Client: The target is a DUF2924 domain-containing protein from a Planctomycetota bacterium.

Target sequence: MATKKKSAGKRGRPTALTPGQVLERTFKGKALKLKVTEDGFVLDRKSYKSLTAAAKAATGYASISGTRFWMGNDAQGGAA

Starting minibinder: SMIFDLLMAVMAEVAAQPTISDADYRRLSAELESIREMARSAGLSPKEQMMIELDADDALDELEDKYRAAN

Structure prediction before any mutation:
């Protein structure tokens, strides 16, 4: 029996995203590239624990759905 | 989507407050749990369910941080 290194819960990377994957979108004319990693997400060489945290950093909005911002069908809209 | 609109309203309320009172913590925590339950029973696609659960987890984490900072 080996020590388990299971994910610690529902926080962090959703299972539908693969490490190494890049999520792209444009915000205010600026191309944003979010890299999915094993431990979270990287945007502009900074690490974030969640899609929402990265979206807040990218937009400056206090309230935003990270999943809609990065993974929504209309990945152009951001602010709620 | 009504479920997502409810979630966005909770997220906005949490974001608008620098600290969270005990009464608001209990109310908003209960609302987040209700949203998760509605999402599980609403016949949503697996992707939609995942998106709601992740956003709700993030909202709860922020709610807890602000509550503990005040108490």
């Amino acid at each position: 029996m080996a020590t388990k290194k299971k994910s610690a819960g529902k926080r962090g990377r959703p299972t539908a995203l693969t490490p190494g994957q890049v999520l792209e979108r444009t915000f205010k004319g600026k191309a944003l590239k979010l890299k999915v990693t094993e431990d979270g997400f990287v945007l502009d060489r900074k690490s974030y624990k969640s899609l929402t945290a990265a979206a807040k950093a990218a937009t400056g909005y206090a309230s935003i759905s990270g999943t809609r911002f990065w993974m929504g069908n209309d990945a152009q809209g951001g602010a709620a | 989507s009504m479920i997502f609109d409810l979630l966005m309203a909770v997220m906005a309320e949490v974001a608008a407050q620098p600290t969270i009172s005990d009464a608001d913590y209990r109310r908003l925590s209960a609302e987040l749990e209700s949203i998760r339950e509605m999402a599980r029973s609403a016949g949503l696609s697996p992707k939609e369910q995942m998106m709601i659960e992740l956003d709700a987890d993030d909202a709860l984490d922020e709610l807890e941080d602000k509550y503990r900072a005040a108490n």

Consultant: All the structures and binding outcomes we discuss are computed, and none is measured.

Client: The first design makes two swaps in the binder's third helix, M51->Q and E62->Q. What happens?

Consultant: M51 rests against target T67 and R68, and E62 forms a salt bridge with target K56. Together the swaps are predicted to impair binding severely, and no reliable bound arrangement emerges. Losing a hydrophobic contact or a charge pair could each be responsible. The start remains our working design, which changes only when a variant beats it.

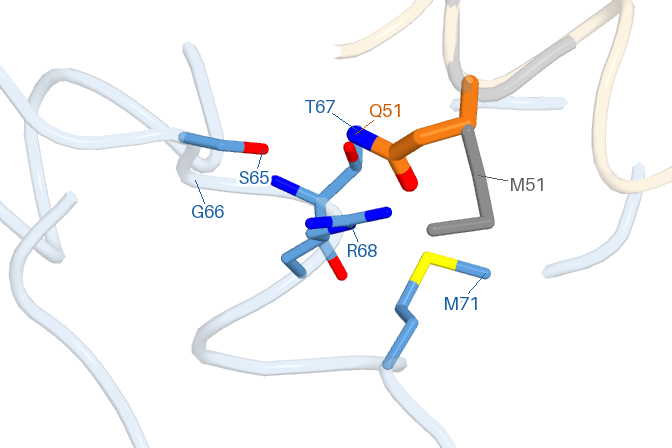
M51->Q overlaid on the earlier pose, with the old side chain gray, the new one orange, and target residues including T67 and R68 blue. Only one of the repeated predictions is pictured each time, with dashes for its possible hydrogen bonds; the text goes by what most predictions agree on, which may be fewer bonds.

Client: What about F4->M, in the first helix?

Consultant: F4 lies against target S65 and R68. Predicted binding is essentially unchanged, so F4 stays. Methionine keeps only the R68 contact, which suggests that its long, flexible chain covers enough of the arginine to stand in for the ring.

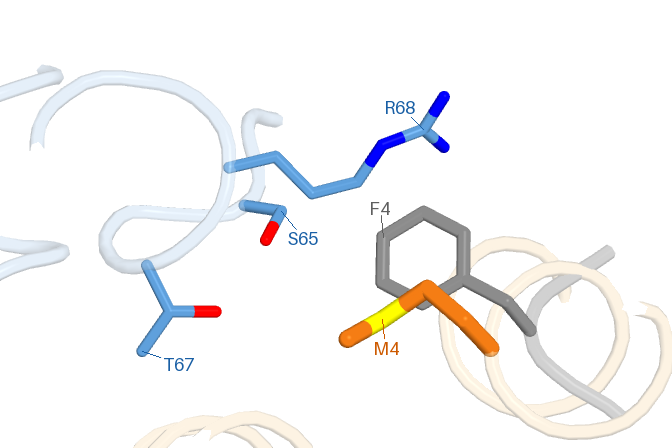
F4->M beside target S65, T67 and R68.

Client: And F4->L, at that same contact with target S65 and R68?

Consultant: This swap is predicted to impair binding, and the binder's placement becomes uncertain. Since methionine is tolerated, hydrophobicity alone seems insufficient. The shorter, branched leucine may lack the reach or shape to lie along the arginine.

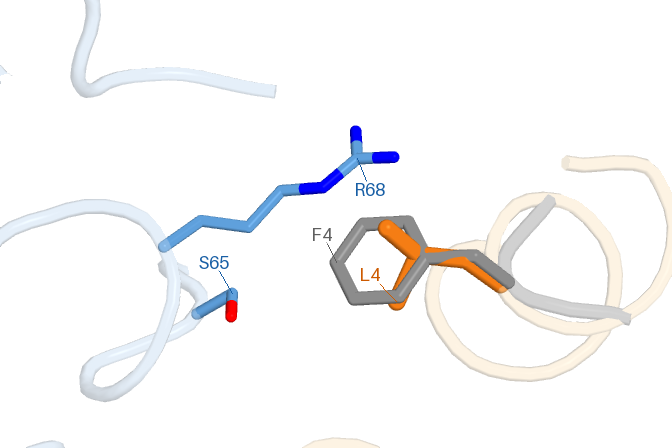
F4->L overlaid on the earlier pose near target S65 and R68.

Client: How does D55->Y fare in the third helix?

Consultant: D55 nestles against target S65 and T67 and hydrogen-bonds to both. Tyrosine is predicted to impair binding greatly, leaving no dependable model of the complex. A compact carboxylate suits these hydroxyl-bearing residues, whereas a bulky ring probably cannot reproduce its bonds.

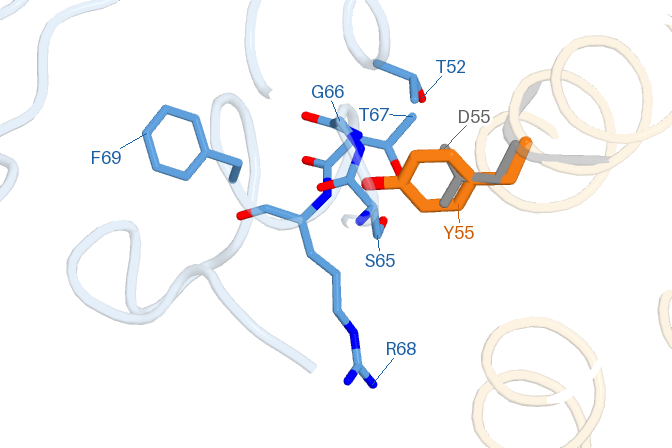
D55->Y overlaid on the earlier pose near target S65, G66 and T67.

Client: What does K47->Q do, earlier in that helix?

Consultant: K47 touches target M71 and hydrogen-bonds to its backbone. Binding is predicted to stay about level, and the swap is not kept. Glutamine makes no lasting contact, so the lysine's bond appears dispensable.

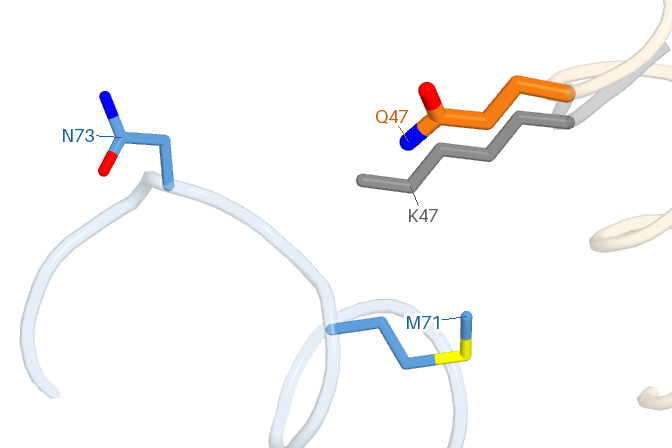
K47->Q beside target M71 and N73.

Client: Suppose M8->Q, M11->Y and D57->E come together.

Consultant: In the first helix, M8 leans on target S65, while M11 grazes target S63, I64 and S65. In the third, D57 only brushes target K10 and R11. The combination is predicted to impair binding sharply. With no trustworthy complex to inspect, the cause stays open, though added polarity at position 8 or bulk at 11 could disturb the fit.

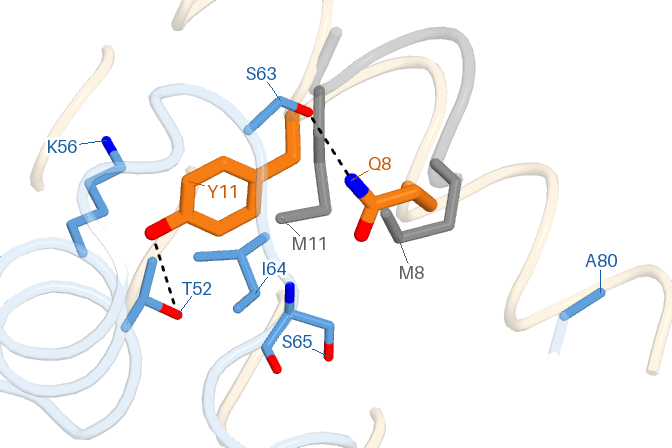
M11->Y and M8->Q near target S63, I64 and S65.

Client: How about F4->Y, K47->F and L54->F?

Consultant: F4 meets target S65 and R68, K47 meets target M71, and L54, in the third helix, sits against target P14 and T67. These swaps are predicted to impair binding, and the bound arrangement is unresolved. One of the new rings may fit poorly, but none can be singled out.

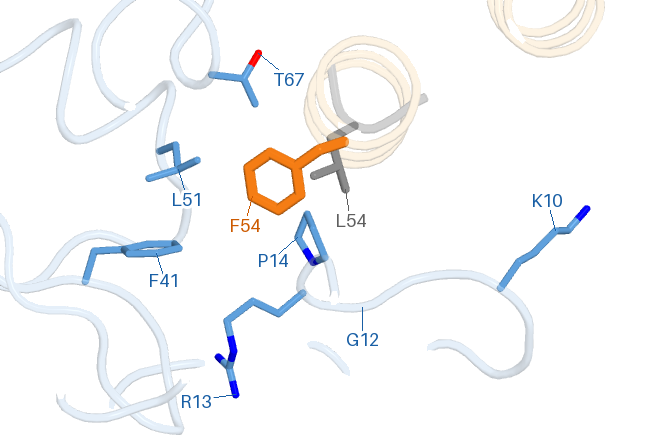
L54->F near target P14, L51 and T67.

Client: What comes of D55->V?

Consultant: This replaces the aspartate that hydrogen-bonds to target S65 and T67. Valine is predicted to impair binding drastically, and the binder finds no convincing position. It is much smaller than tyrosine, so bulk alone is an unlikely explanation for both results. The loss they share is the carboxylate.

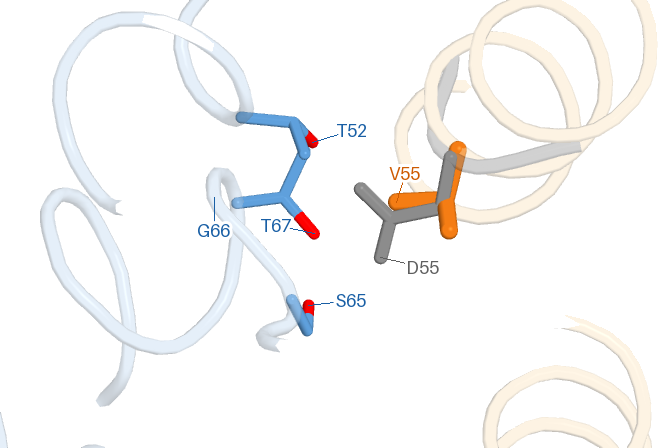
D55->V overlaid on the earlier pose near target T52, S65, G66 and T67.

Client: And E62->A on its own?

Consultant: E62 pairs with the positive charge of target K56. Trimming it to alanine is predicted to impair binding. A62 holds no regular contact with the target, which suggests that the salt bridge makes a useful contribution.

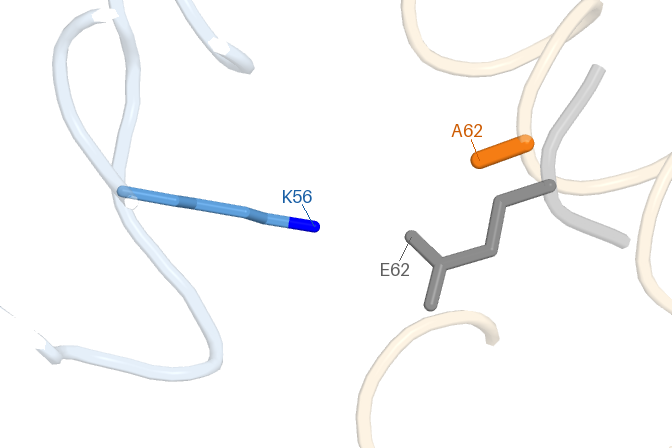
E62->A beside target K56.

Client: Next is V10->T in the first helix with R36->K in the second.

Consultant: V10 has no regular partner on the target, and R36 sits near target K10, positive against positive. The pair is predicted to improve binding and enters the working design. Neither new residue holds a target contact, but binder D58 now packs against target S50, and binder E64 gains a salt bridge to target R11. Lysine is still positive, so any relief of repulsion presumably comes from its placement. Neither swap can take sole credit.

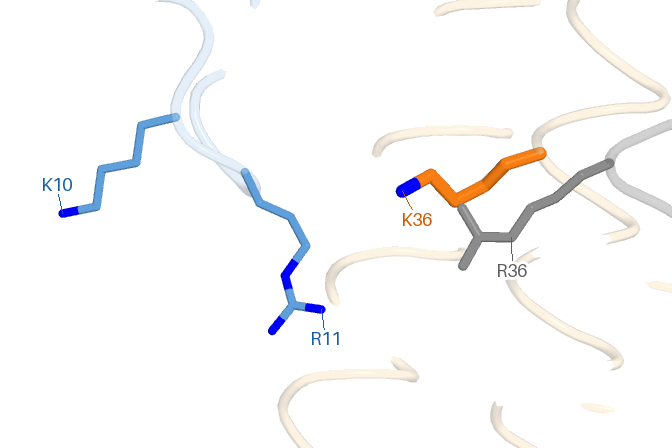
R36->K near target K10 and R11.

Client: What does E62->L do to that design?

Consultant: E62 still forms its salt bridge with target K56. Leucine is predicted to impair binding heavily, with no credible complex resulting, so glutamate stays. Like alanine, leucine removes the negative charge. It may also set a greasy group beside the lysine's charged tip, which could explain the larger penalty, although the two swaps start from different designs.

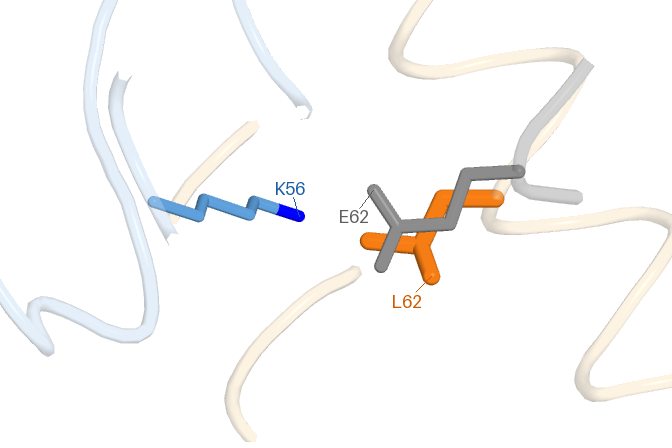
E62->L beside target K56.

Client: How about E64->D, in the third helix?

Consultant: E64 is the charge partner of target R11. The prediction shows little change in binding, and the working design keeps E64. Aspartate forms the same salt bridge, so this contact apparently tolerates an acid one carbon shorter.

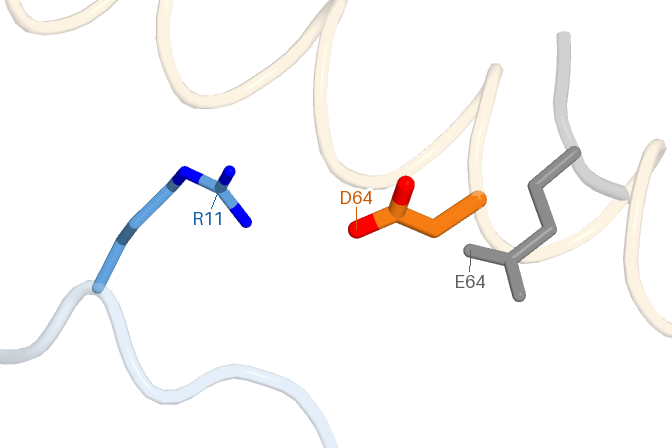
E64->D beside target R11.

Client: What happens with D58->A, in the same helix?

Consultant: D58 presses against target S50 and T52, hydrogen-bonding to both the side chain and the backbone of T52. Alanine is predicted to improve binding, and it joins the working design. A58 only skims those two residues, the binder shifts, and the salt bridges from binder D61 and E64 to target R11 disappear.

Those losses do not explain a gain. Perhaps the smaller side chain lets the helix settle more comfortably, or the aspartate's bonds do not repay the cost of stripping water from its charge.

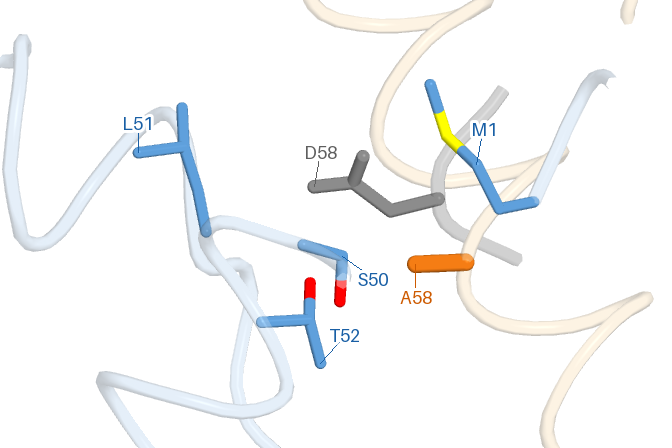
D58->A beside target S50, L51 and T52.

Client: Consider F4->W, E31->R and N71->Q together.

Consultant: In the working design, F4 lies against target R68. Binder E31, in the second helix, and N71, at the chain's end, have no persistent target contacts. The trio is predicted to improve binding, and all three swaps are carried forward. W4 rests on target R68, while R31 and Q71 remain without partners. A broad indole ring could cover more of the arginine, consistent with reach and shape mattering here, but its effect cannot be separated from the other two swaps.

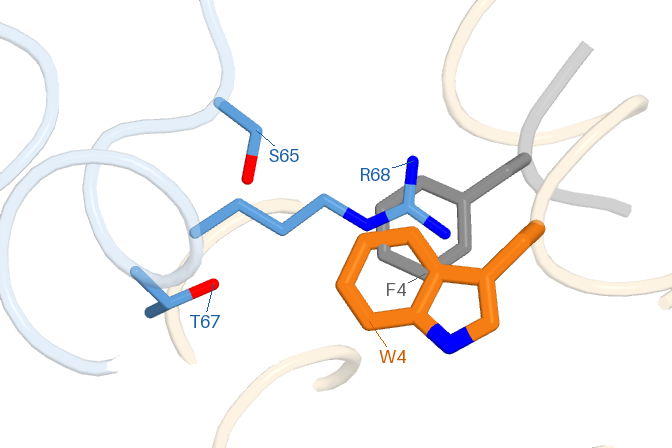
F4->W beside target S65, T67 and R68.

Client: What about M11->W, D55->M and E62->Q?

Consultant: M11 now leans on target S65, and E62 pairs with target K56. D55 hydrogen-bonds to target S65 and T67, and also to the backbone of target G66 and T67. This design is predicted to impair binding severely and yields no clear bound structure. Removing both acids is a plausible cause, given the single swaps at those positions. The tryptophan's part is unknown.

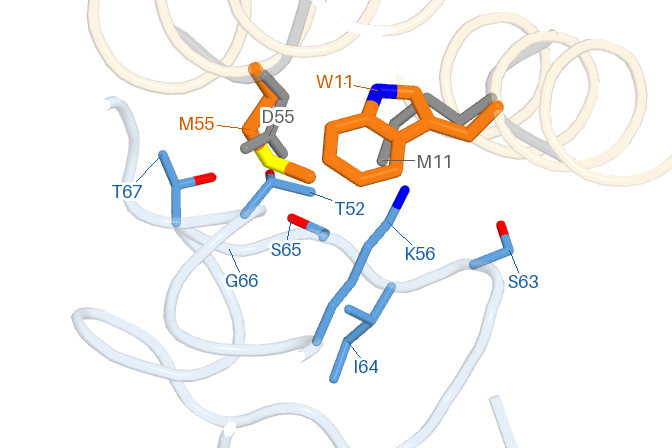
D55->M and M11->W overlaid on the earlier pose near target S63, I64, S65, G66 and T67.

Client: And M50->I with D55->L?

Consultant: M50, in the third helix, touches target A16 and M71, while D55 bonds to the target stretch from S65 to T67. Swapping both is predicted to impair binding greatly, leaving the placement in doubt. Leucine resembles aspartate in outline, but its side chain cannot accept hydrogen bonds, which probably matters. That could mask whatever isoleucine does.

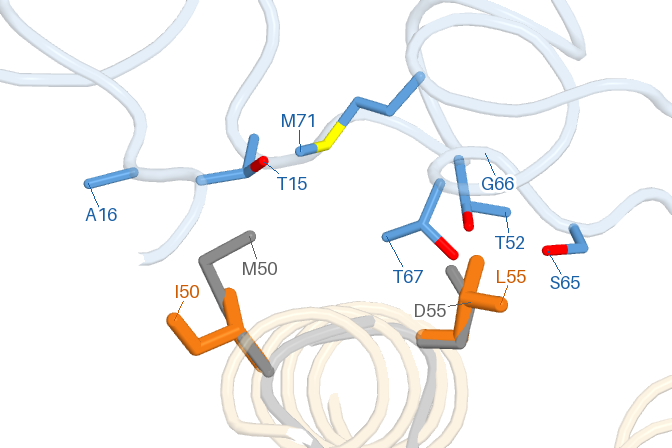
D55->L and M50->I overlaid on the earlier pose near target A16, S65, T67 and M71.

Client: How do A12->K, A15->M and D55->M fare?

Consultant: In the first helix, A12 grazes target S63 and A15 sits against it. D55 has its bonds to target S65, G66 and T67. The swaps are predicted to impair binding by a wide margin, and no new contacts can be read reliably. Losing the carboxylate may be enough, so we cannot tell whether longer side chains fit near target S63.

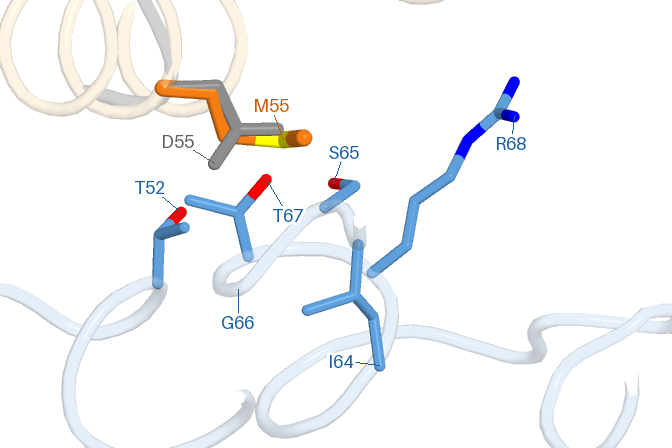
D55->M overlaid on the earlier pose near target S65, G66 and T67.

Client: Suppose the third helix takes P46->D, M51->E and A58->S.

Consultant: P46 has no regular target contact, and A58 lightly brushes target S50 and T52. M51 lies across target T67 and R68, with a hydrogen bond from its own backbone to T67. Together these are predicted to impair binding sharply, without a dependable complex. Both designs with a polar residue at 51 fare badly, hinting at a need for hydrophobic packing, though neither isolates that swap.

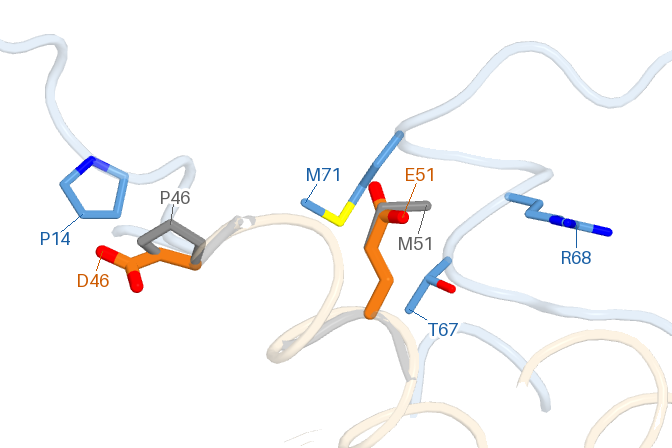
M51->E and P46->D overlaid on the earlier pose near target P14, T67, R68 and M71.

Client: What does M51->L do alone?

Consultant: M51 has those same contacts with target T67 and R68. Leucine is predicted to impair binding, so methionine stays. L51 touches target T67 and M71, giving up R68 and the backbone hydrogen bond. Binder K47 also loses its bond to target M71, and binder M50 its packing there. The branched side chain seems to fit differently and unsettle its neighbours.

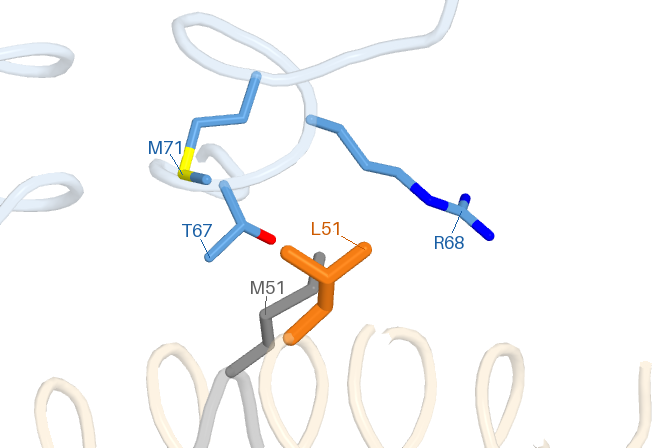
M51->L beside target T67, R68 and M71.

Client: Which design comes out best overall?

Consultant: It is the working design carrying F4->W, V10->T, E31->R, R36->K, D58->A and N71->Q. This set is predicted to improve binding greatly over the start, and the interface is modelled with confidence.

Final minibinder: SMIWDLLMATMAEVAAQPTISDADYRRLSARLESIKEMARSAGLSPKEQMMIELDADAALDELEDKYRAAQ

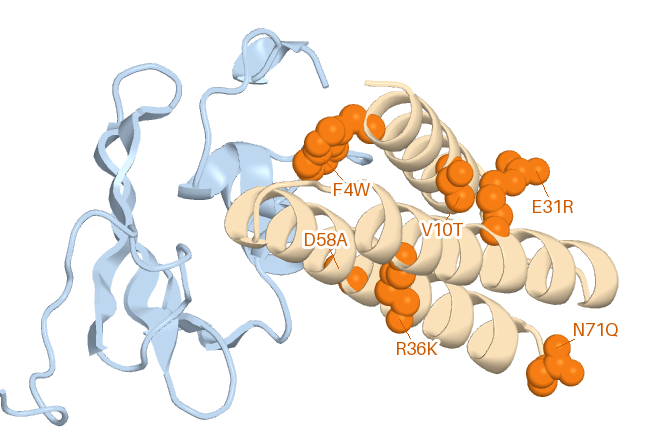
The whole final complex, with the target pale blue, the binder pale orange, and side chains that differ from the start shown as orange spheres.

Client: So what does this target want from a binder?

Consultant: The predictions favor an interface built on the binder's third helix. At its centre is D55, whose carboxylate bonds to the hydroxyls and backbone of the target stretch from S65 to T67. Every design that replaces it fares far worse. They also favor an acid at 62, opposite target K56, and an unbranched hydrophobic methionine at 51, across target T67 and R68. At 58, a small alanine is preferred to aspartate despite the lost hydrogen bonds.

In the first helix, position 4 appears to need a side chain that can lie along target R68. Phenylalanine and methionine do about equally well, and the best design has tryptophan. Binder M8 and M11 cover target S65, A15 meets target S63, M50 meets target A16 and M71, and L54 meets target T67, though none of these is tested alone. The bond from binder K47 and the salt bridges to target R11 look optional.

The predictions argue against aromatic or hydrophobic replacements at 55, removing the charge at 62, and leucine at 4 or 51. Less certainly, they also discourage polar side chains at 51.